User: The target is a Gram-negative pili assembly chaperone from Prochlorococcaceae, possibly just one domain of it: MKDLVTTSDTVIGSLCREVDGIRHRCRSLLEAMAKCNDESLSCRLKREFQQLSNRRIVLLETAKDMQSKGIEDKLSIAFLIEISSRPLAL

The starting binder is a nanobody: DVQLVESGGGLVQPGGSLRLSCAASGDIFNIVAMGWYRQAPGKQRELVATILPNGVLIYADSVKGRFTISRDNAKNTVYLQMNSLRPEDTAVYYCNAIKRDRSGYYYDYWGQGTLVTVSS

Computed backbone of the complex, before any changes:
Amino acid sequence: MKDLVTTSDTVIGSLCREVDGIRHRCRSLLEAMAKCNDESLSCRLKREFQQLSNRRIVLLETAKDMQSKGIEDKLSIAFLIEISSRPLAL
Amino acid sequence: DVQLVESGGGLVQPGGSLRLSCAASGDIFNIVAMGWYRQAPGKQRELVATILPNGVLIYADSVKGRFTISRDNAKNTVYLQMNSLRPEDTAVYYCNAIKRDRSGYYYDYWGQGTLVTVSS
């Protein structure tokens, strides 16, 4: 499982990297919004959180759809679903 | 670990109002965000509203001014007051909670969804 991410230059590998980036950023945004007192900064943080939250959900649903249709390598799709389902990163 | 139960969905005419409720139970310590997503037929699920413990509110542009999210901490329940409803608000509405564990990871929890239909 883990090796697919480290060696992949495929479309699935790119999606895994995108999901991982979103997980880290969403966690950071939640922490920042919890501490933020500046309305202008808060507005920017809220907009980014909304956009990334929607994107993360889309990617998870896309991966599940790919799995149900058997469109790609089953191991690579299973890994994408696993990483898409991981909690927001620390 | 956390269970979320939505209620309050139904059929309403355009211009009408509905109030959705989401009761959280189980291990509800360290919930850092609660909110609502919706999925219309043939569309992808989208964020509608989120409330943080410090009072920060996040709304989708399409619902600002019409929808209000609120929280009753004593009941561990969040509400979505939906006013001036439009046919395009028709969707299954899902409650979401984000919980931080001791390791610093943030987990999503989802309810089963409640259907809102806006039709004349």

Where do they meet?

Reply: Mostly on the target's helices, from R27 to K35 and K46 to V58, plus its loop at P87 to A89. The nanobody uses CDR2, CDR3 and framework residues, numbered sequentially along the chain. Structures and effects alike are computed, with no lab measurement behind them. Each round edits the reference, the best binder so far, and is compared with it.

User: What happens with N54S and D108Q?

Reply: The binder's N54, in CDR2, hydrogen-bonds to the backbone of target M33 and A34, while D108, in CDR3, forms a salt bridge with target R56. Predicted binding is much weaker, with no reliable pose. Serine may fall short of that backbone, and glutamine lacks the charge.

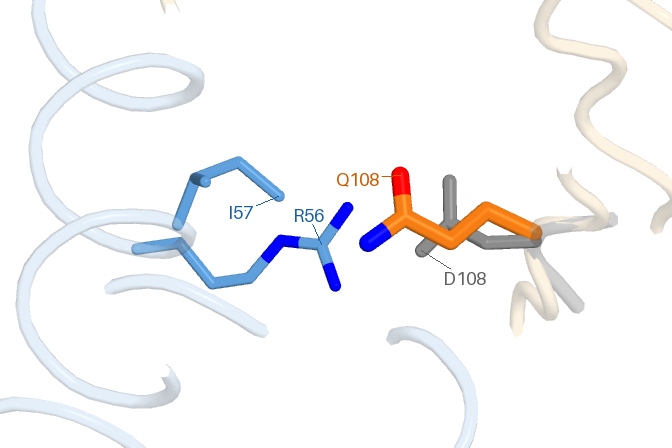
D108Q overlaid on the reference pose near target R56 and I57, with the old side chain gray, the new orange and target residues blue. Throughout, dashed lines are the polar contacts of just the one model drawn; a bond that most other predictions lack is treated as absent in the text.

User: What about L57I with Y105D?

Reply: L57 in CDR2 makes a backbone hydrogen bond to target K46, and Y105 in CDR3 rests against target P87, A89 and L90. The predicted effect is negative, and placement becomes uncertain. Isoleucine's branching could disturb the backbone bond, but neither edit is isolated.

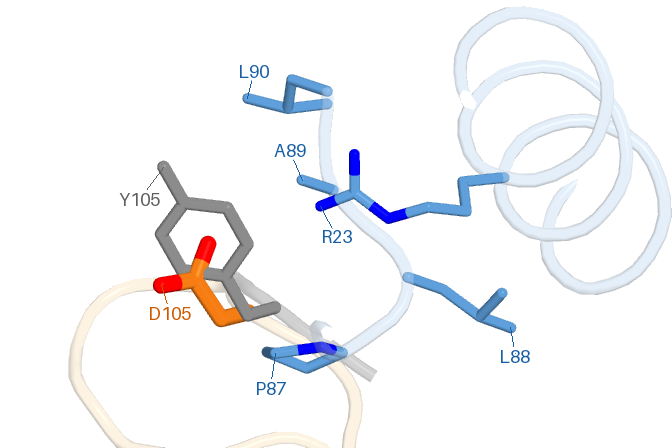
Y105D beside target R23 and P87 to L90.

User: And L52A with Y107F?

Reply: L52 in CDR2 lies against target M33, and Y107 in CDR3 against target P87. Predicted binding becomes far weaker, leaving no trustworthy pose. Phenylalanine keeps the ring, so losing leucine's hydrophobic bulk is the likelier cause, though the hydroxyl could matter too.

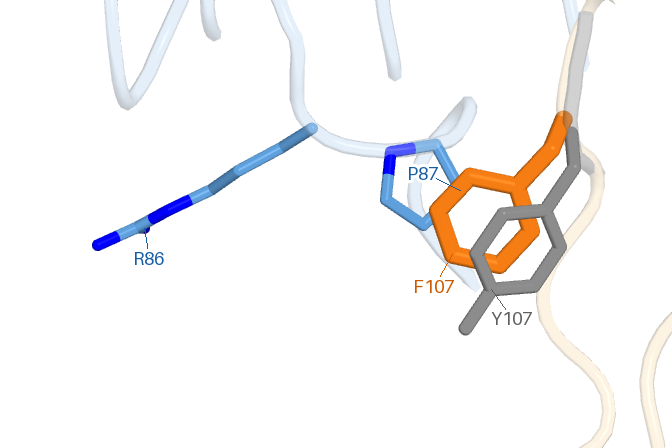
Y107F overlaid near target R86 and P87.

User: How do A33Q and D108Y fare?

Reply: The binder's A33, in CDR1, grazes target L30, and D108 pairs with target R56. The predicted effect is strongly negative, with no settled arrangement. Tyrosine cannot form the salt bridge, and glutamine may crowd alanine's small space.

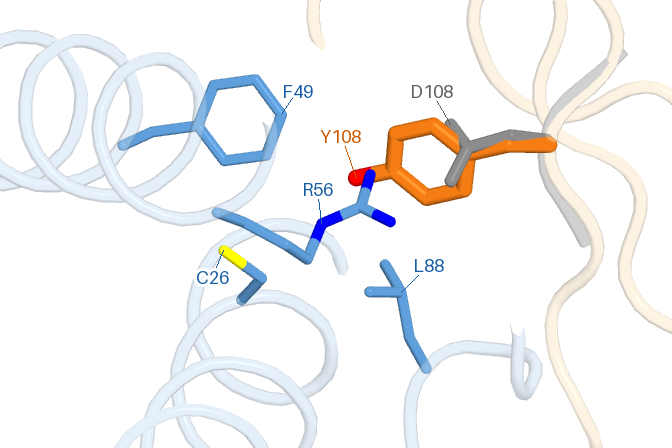
D108Y overlaid among target C26, F49, R56 and L88.

User: What do Y106V and D108W do?

Reply: Y106 in CDR3 nestles against target R27, L30 and L88, hydrogen-bonds to E31 and pairs backbones with L88. D108 neighbours it, bridging to target R56. Predicted binding is much weaker, and the pose is unreliable. Giving up both a broad ring contact and a charge pair is probably costly.

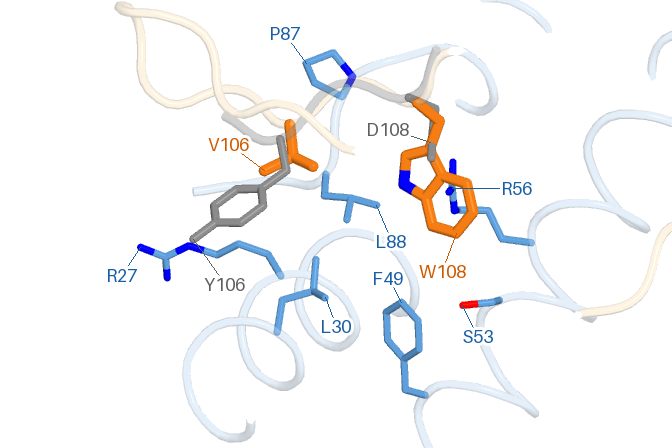
Y106V and D108W overlaid near target R27, L30, R56 and L88.

User: And L57Y with Y106Q?

Reply: L57 holds target K46 through its backbone, and Y106 spans target R27, L30, E31 and L88. The result is a large negative predicted effect, without a dependable pose. Glutamine can hydrogen-bond but probably cannot replace the flat ring; the tyrosine at 57 may also interfere.

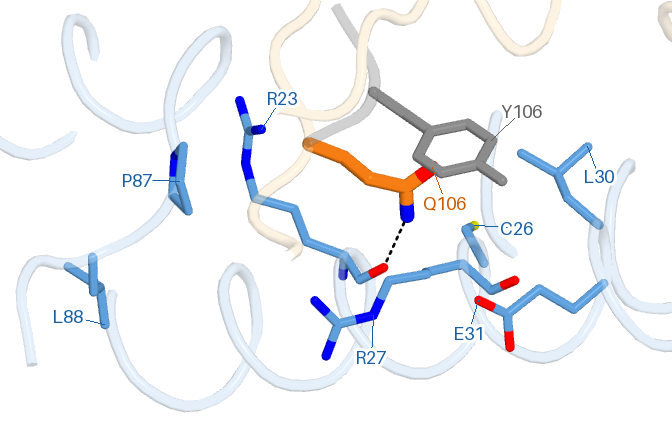
Y106Q among target R27, L30, E31 and L88.

User: What about T50L and V56Q?

Reply: Both are in CDR2, where T50 brushes target F49 and V56 leans on target K46. Predicted binding is weaker, and the binder's position is unclear. Both replacements are larger, so crowding is plausible.

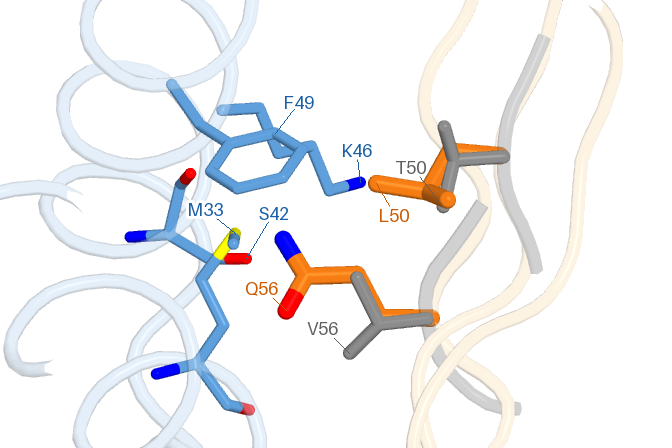
V56Q and T50L overlaid near target M33, S42, K46 and F49.

User: How about V32G with N54Y?

Reply: V32 in CDR1 only just reaches target L30, and the binder's N54 bonds to the backbone of target M33 and A34. The predicted effect is sharply negative, and no convincing pose emerges. Tyrosine is probably too bulky to mimic the amide, while glycine may loosen CDR1.

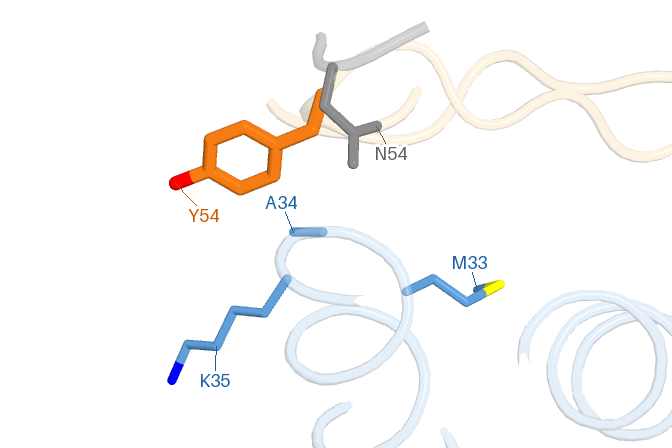
N54Y overlaid beside target M33, A34 and K35.

User: And N54Q with V56G?

Reply: The binder's N54 meets target M33 and A34, and V56 touches target K46. Far weaker binding is predicted, with uncertain placement. Glutamine keeps the amide but adds a carbon, so exact reach may matter, although glycine also removes valine's contact.

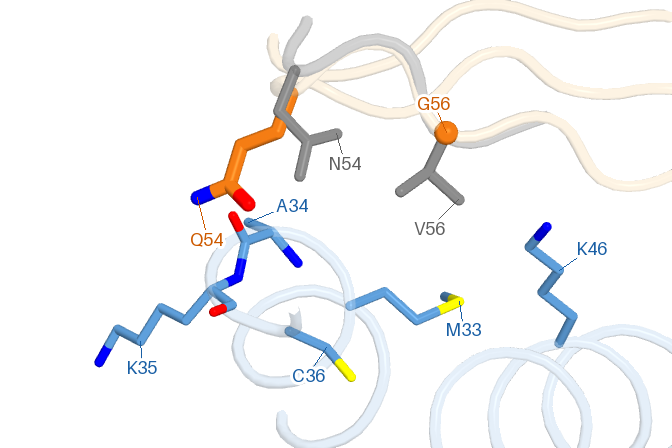
N54Q and V56G overlaid near target M33, A34 and K46.

User: What happens with G104Y and Y106F?

Reply: G104 in CDR3 skims target R27 and L90, while Y106 lies on target R27, L30 and L88 and hydrogen-bonds to E31. The predicted effect is negative, with no secure pose. Phenylalanine lacks the bonding hydroxyl, and a ring replacing glycine may strain the loop.

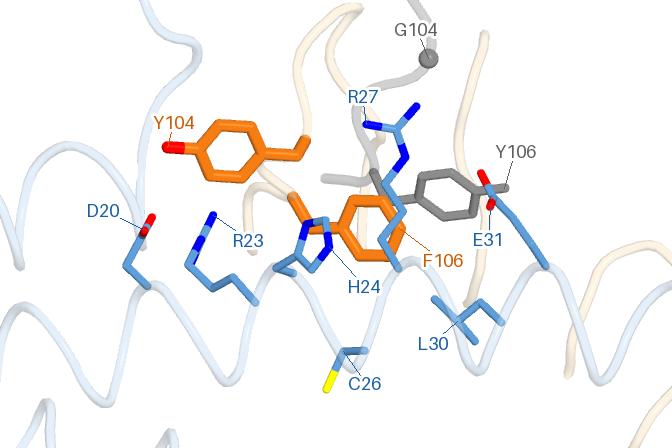
Y106F and G104Y near target R23, R27, L30 and E31.

User: And L57D with Y106A?

Reply: L57 has its backbone bond to target K46, and Y106 covers the patch around target L30. Predicted binding comes out weaker, and the pose is doubtful. Losing the ring probably hurts, but the contacts don't explain why this costs less than the pairs containing Y106V or Y106Q.

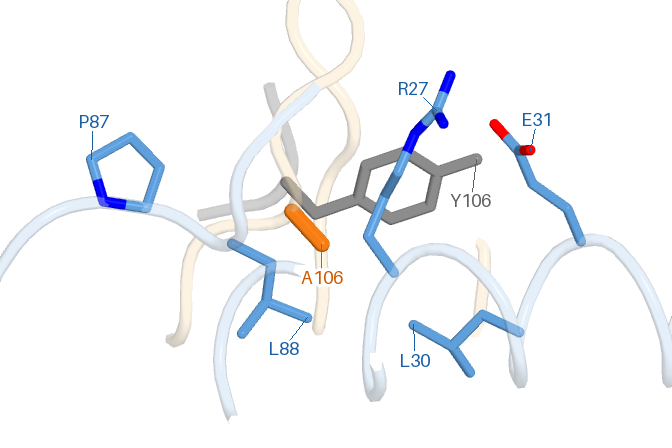
Y106A overlaid near target R27, L30, E31, P87 and L88.

User: What about I28V and V56T?

Reply: I28 in CDR1 has no lasting target contact, and V56 rests on target K46. The predicted effect is positive, so both edits enter the reference. V28 makes no steady contact either, T56 lightly touches target M33 and K46, and the binder's G104 gains a backbone hydrogen bond to target R27. Threonine keeps valine's shape and may suit a partly exposed spot, but the credit cannot be divided.

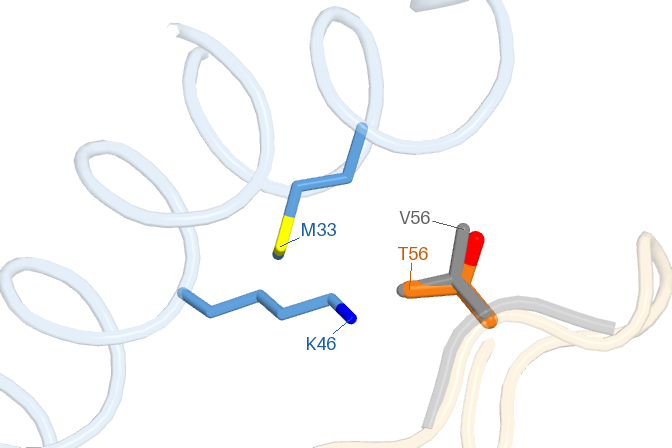
V56T beside target M33 and K46.

User: How do D101E and D108Q fare?

Reply: D101 in CDR3 makes no consistent target contact, whereas D108 pairs with target R56. Predicted binding is much weaker, with no credible pose. D108Q now appears with two different partners in large setbacks, which points toward the lost salt bridge.

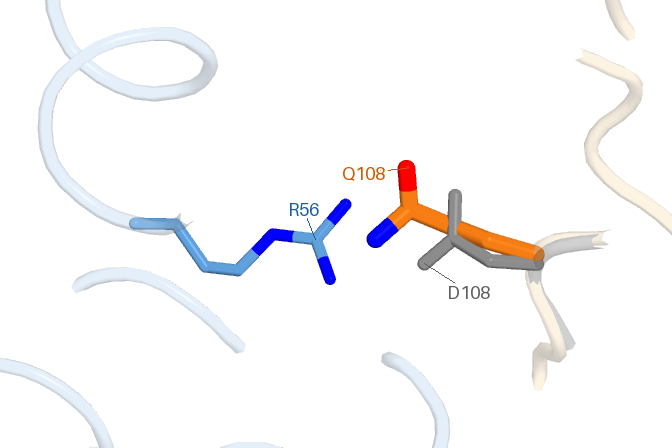
D108Q overlaid beside target R56.

User: And R100K with Y105D?

Reply: R100 in CDR3 has no stable target contact, and Y105 now lies on target P87 and A89. Predicted binding is far stronger, and the reference takes both edits. K100 has no steady contact, D105 still touches target P87, and Y106 switches its hydrogen bond from target E31 to R27. Aspartate may suit this arginine-rich neighbourhood, though it gains no salt bridge. Its earlier setback could therefore reflect L57I or the different background.

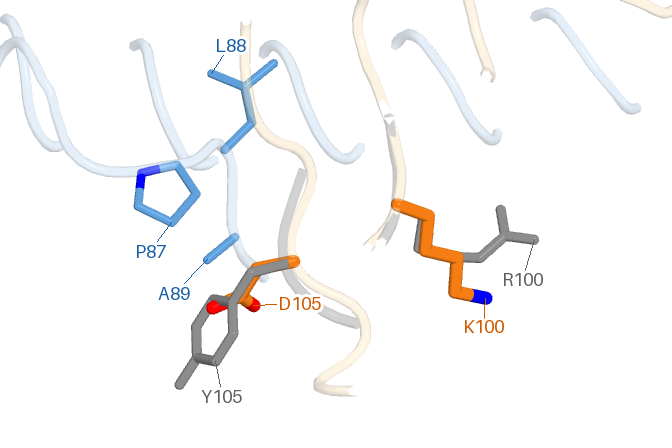
Y105D and R100K with target P87, L88 and A89.

User: What do G104S and D108M do?

Reply: G104 bonds through its backbone to target R27, and D108 bridges to target R56. The predicted effect is heavily negative, and the pose is unresolved. Methionine is uncharged, and serine may restrict a backbone shape that glycine allows.

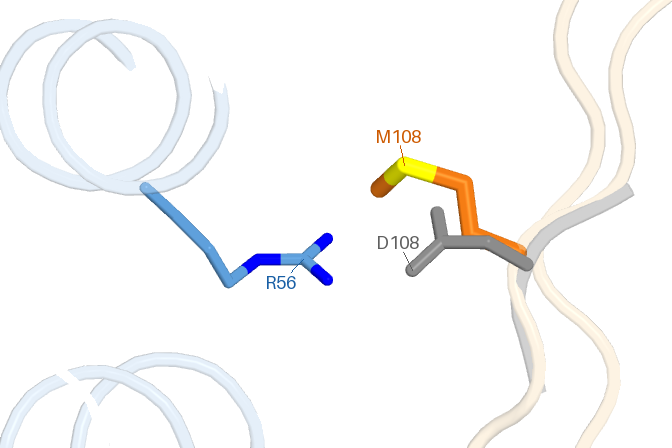
D108M overlaid beside target R56.

User: And A33P with I58L?

Reply: The binder's A33 grazes target L30, and I58 in CDR2 fits against target M33, K46 and F49. Predicted binding is far weaker, with no firm placement. Proline may distort the strand, or leucine's different branching may fit poorly.

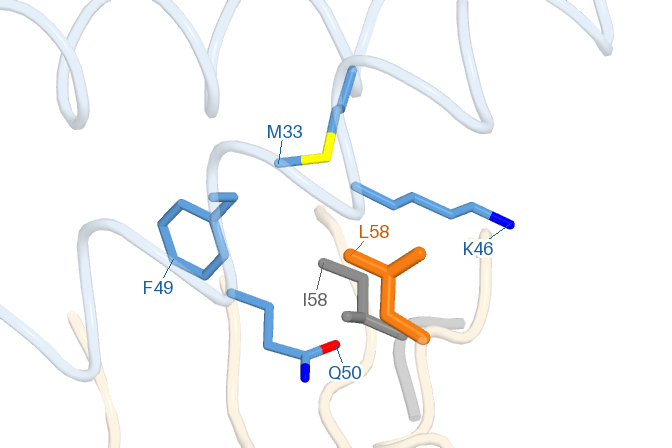
I58L overlaid among target M33, K46, F49 and Q50.

User: Which design is best overall, and what does this target want?

Reply: The best carries I28V, V56T, R100K and Y105D, with a confidently modelled interface and much stronger predicted binding than the start: DVQLVESGGGLVQPGGSLRLSCAASGDVFNIVAMGWYRQAPGKQRELVATILPNGTLIYADSVKGRFTISRDNAKNTVYLQMNSLRPEDTAVYYCNAIKKDRSGDYYDYWGQGTLVTVSS

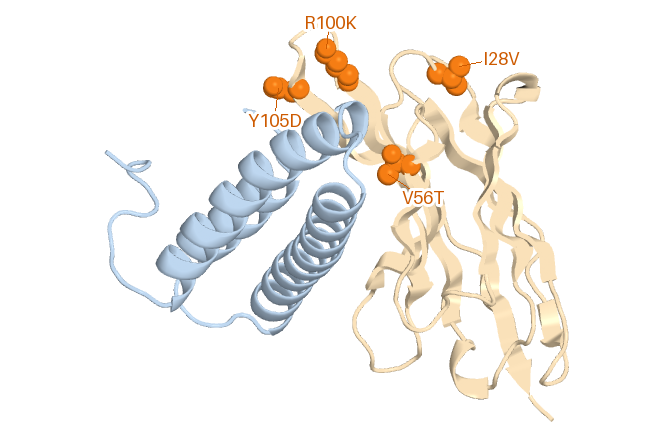
The final complex, with the target pale blue, the binder pale orange and changed side chains as orange spheres.

The predictions favor keeping the binder's central contacts: an acid at 108 for target R56, tyrosine at 106 for target R27, L30 and L88, and asparagine at 54 for the backbone of target M33 and A34. Binder L52 and I58 supply hydrophobic cover around target M33, while the backbones of L57 and G104 bond to target K46 and R27.

The framework contributes too, though it goes unedited: Y37, R45 and W110 cover target I57, L47 meets target F49 and Q50, and D61 pairs with target R47.

The favored changes lie at the edges, with small polar side chains at binder 56 and 105, accompanied by conservative swaps at 28 and 100. The predictions argue against neutralizing D108, replacing Y106 or resizing the binder's N54, and suggest caution over its A33, L57 and G104. Since every edit comes paired, each single-position preference remains an inference.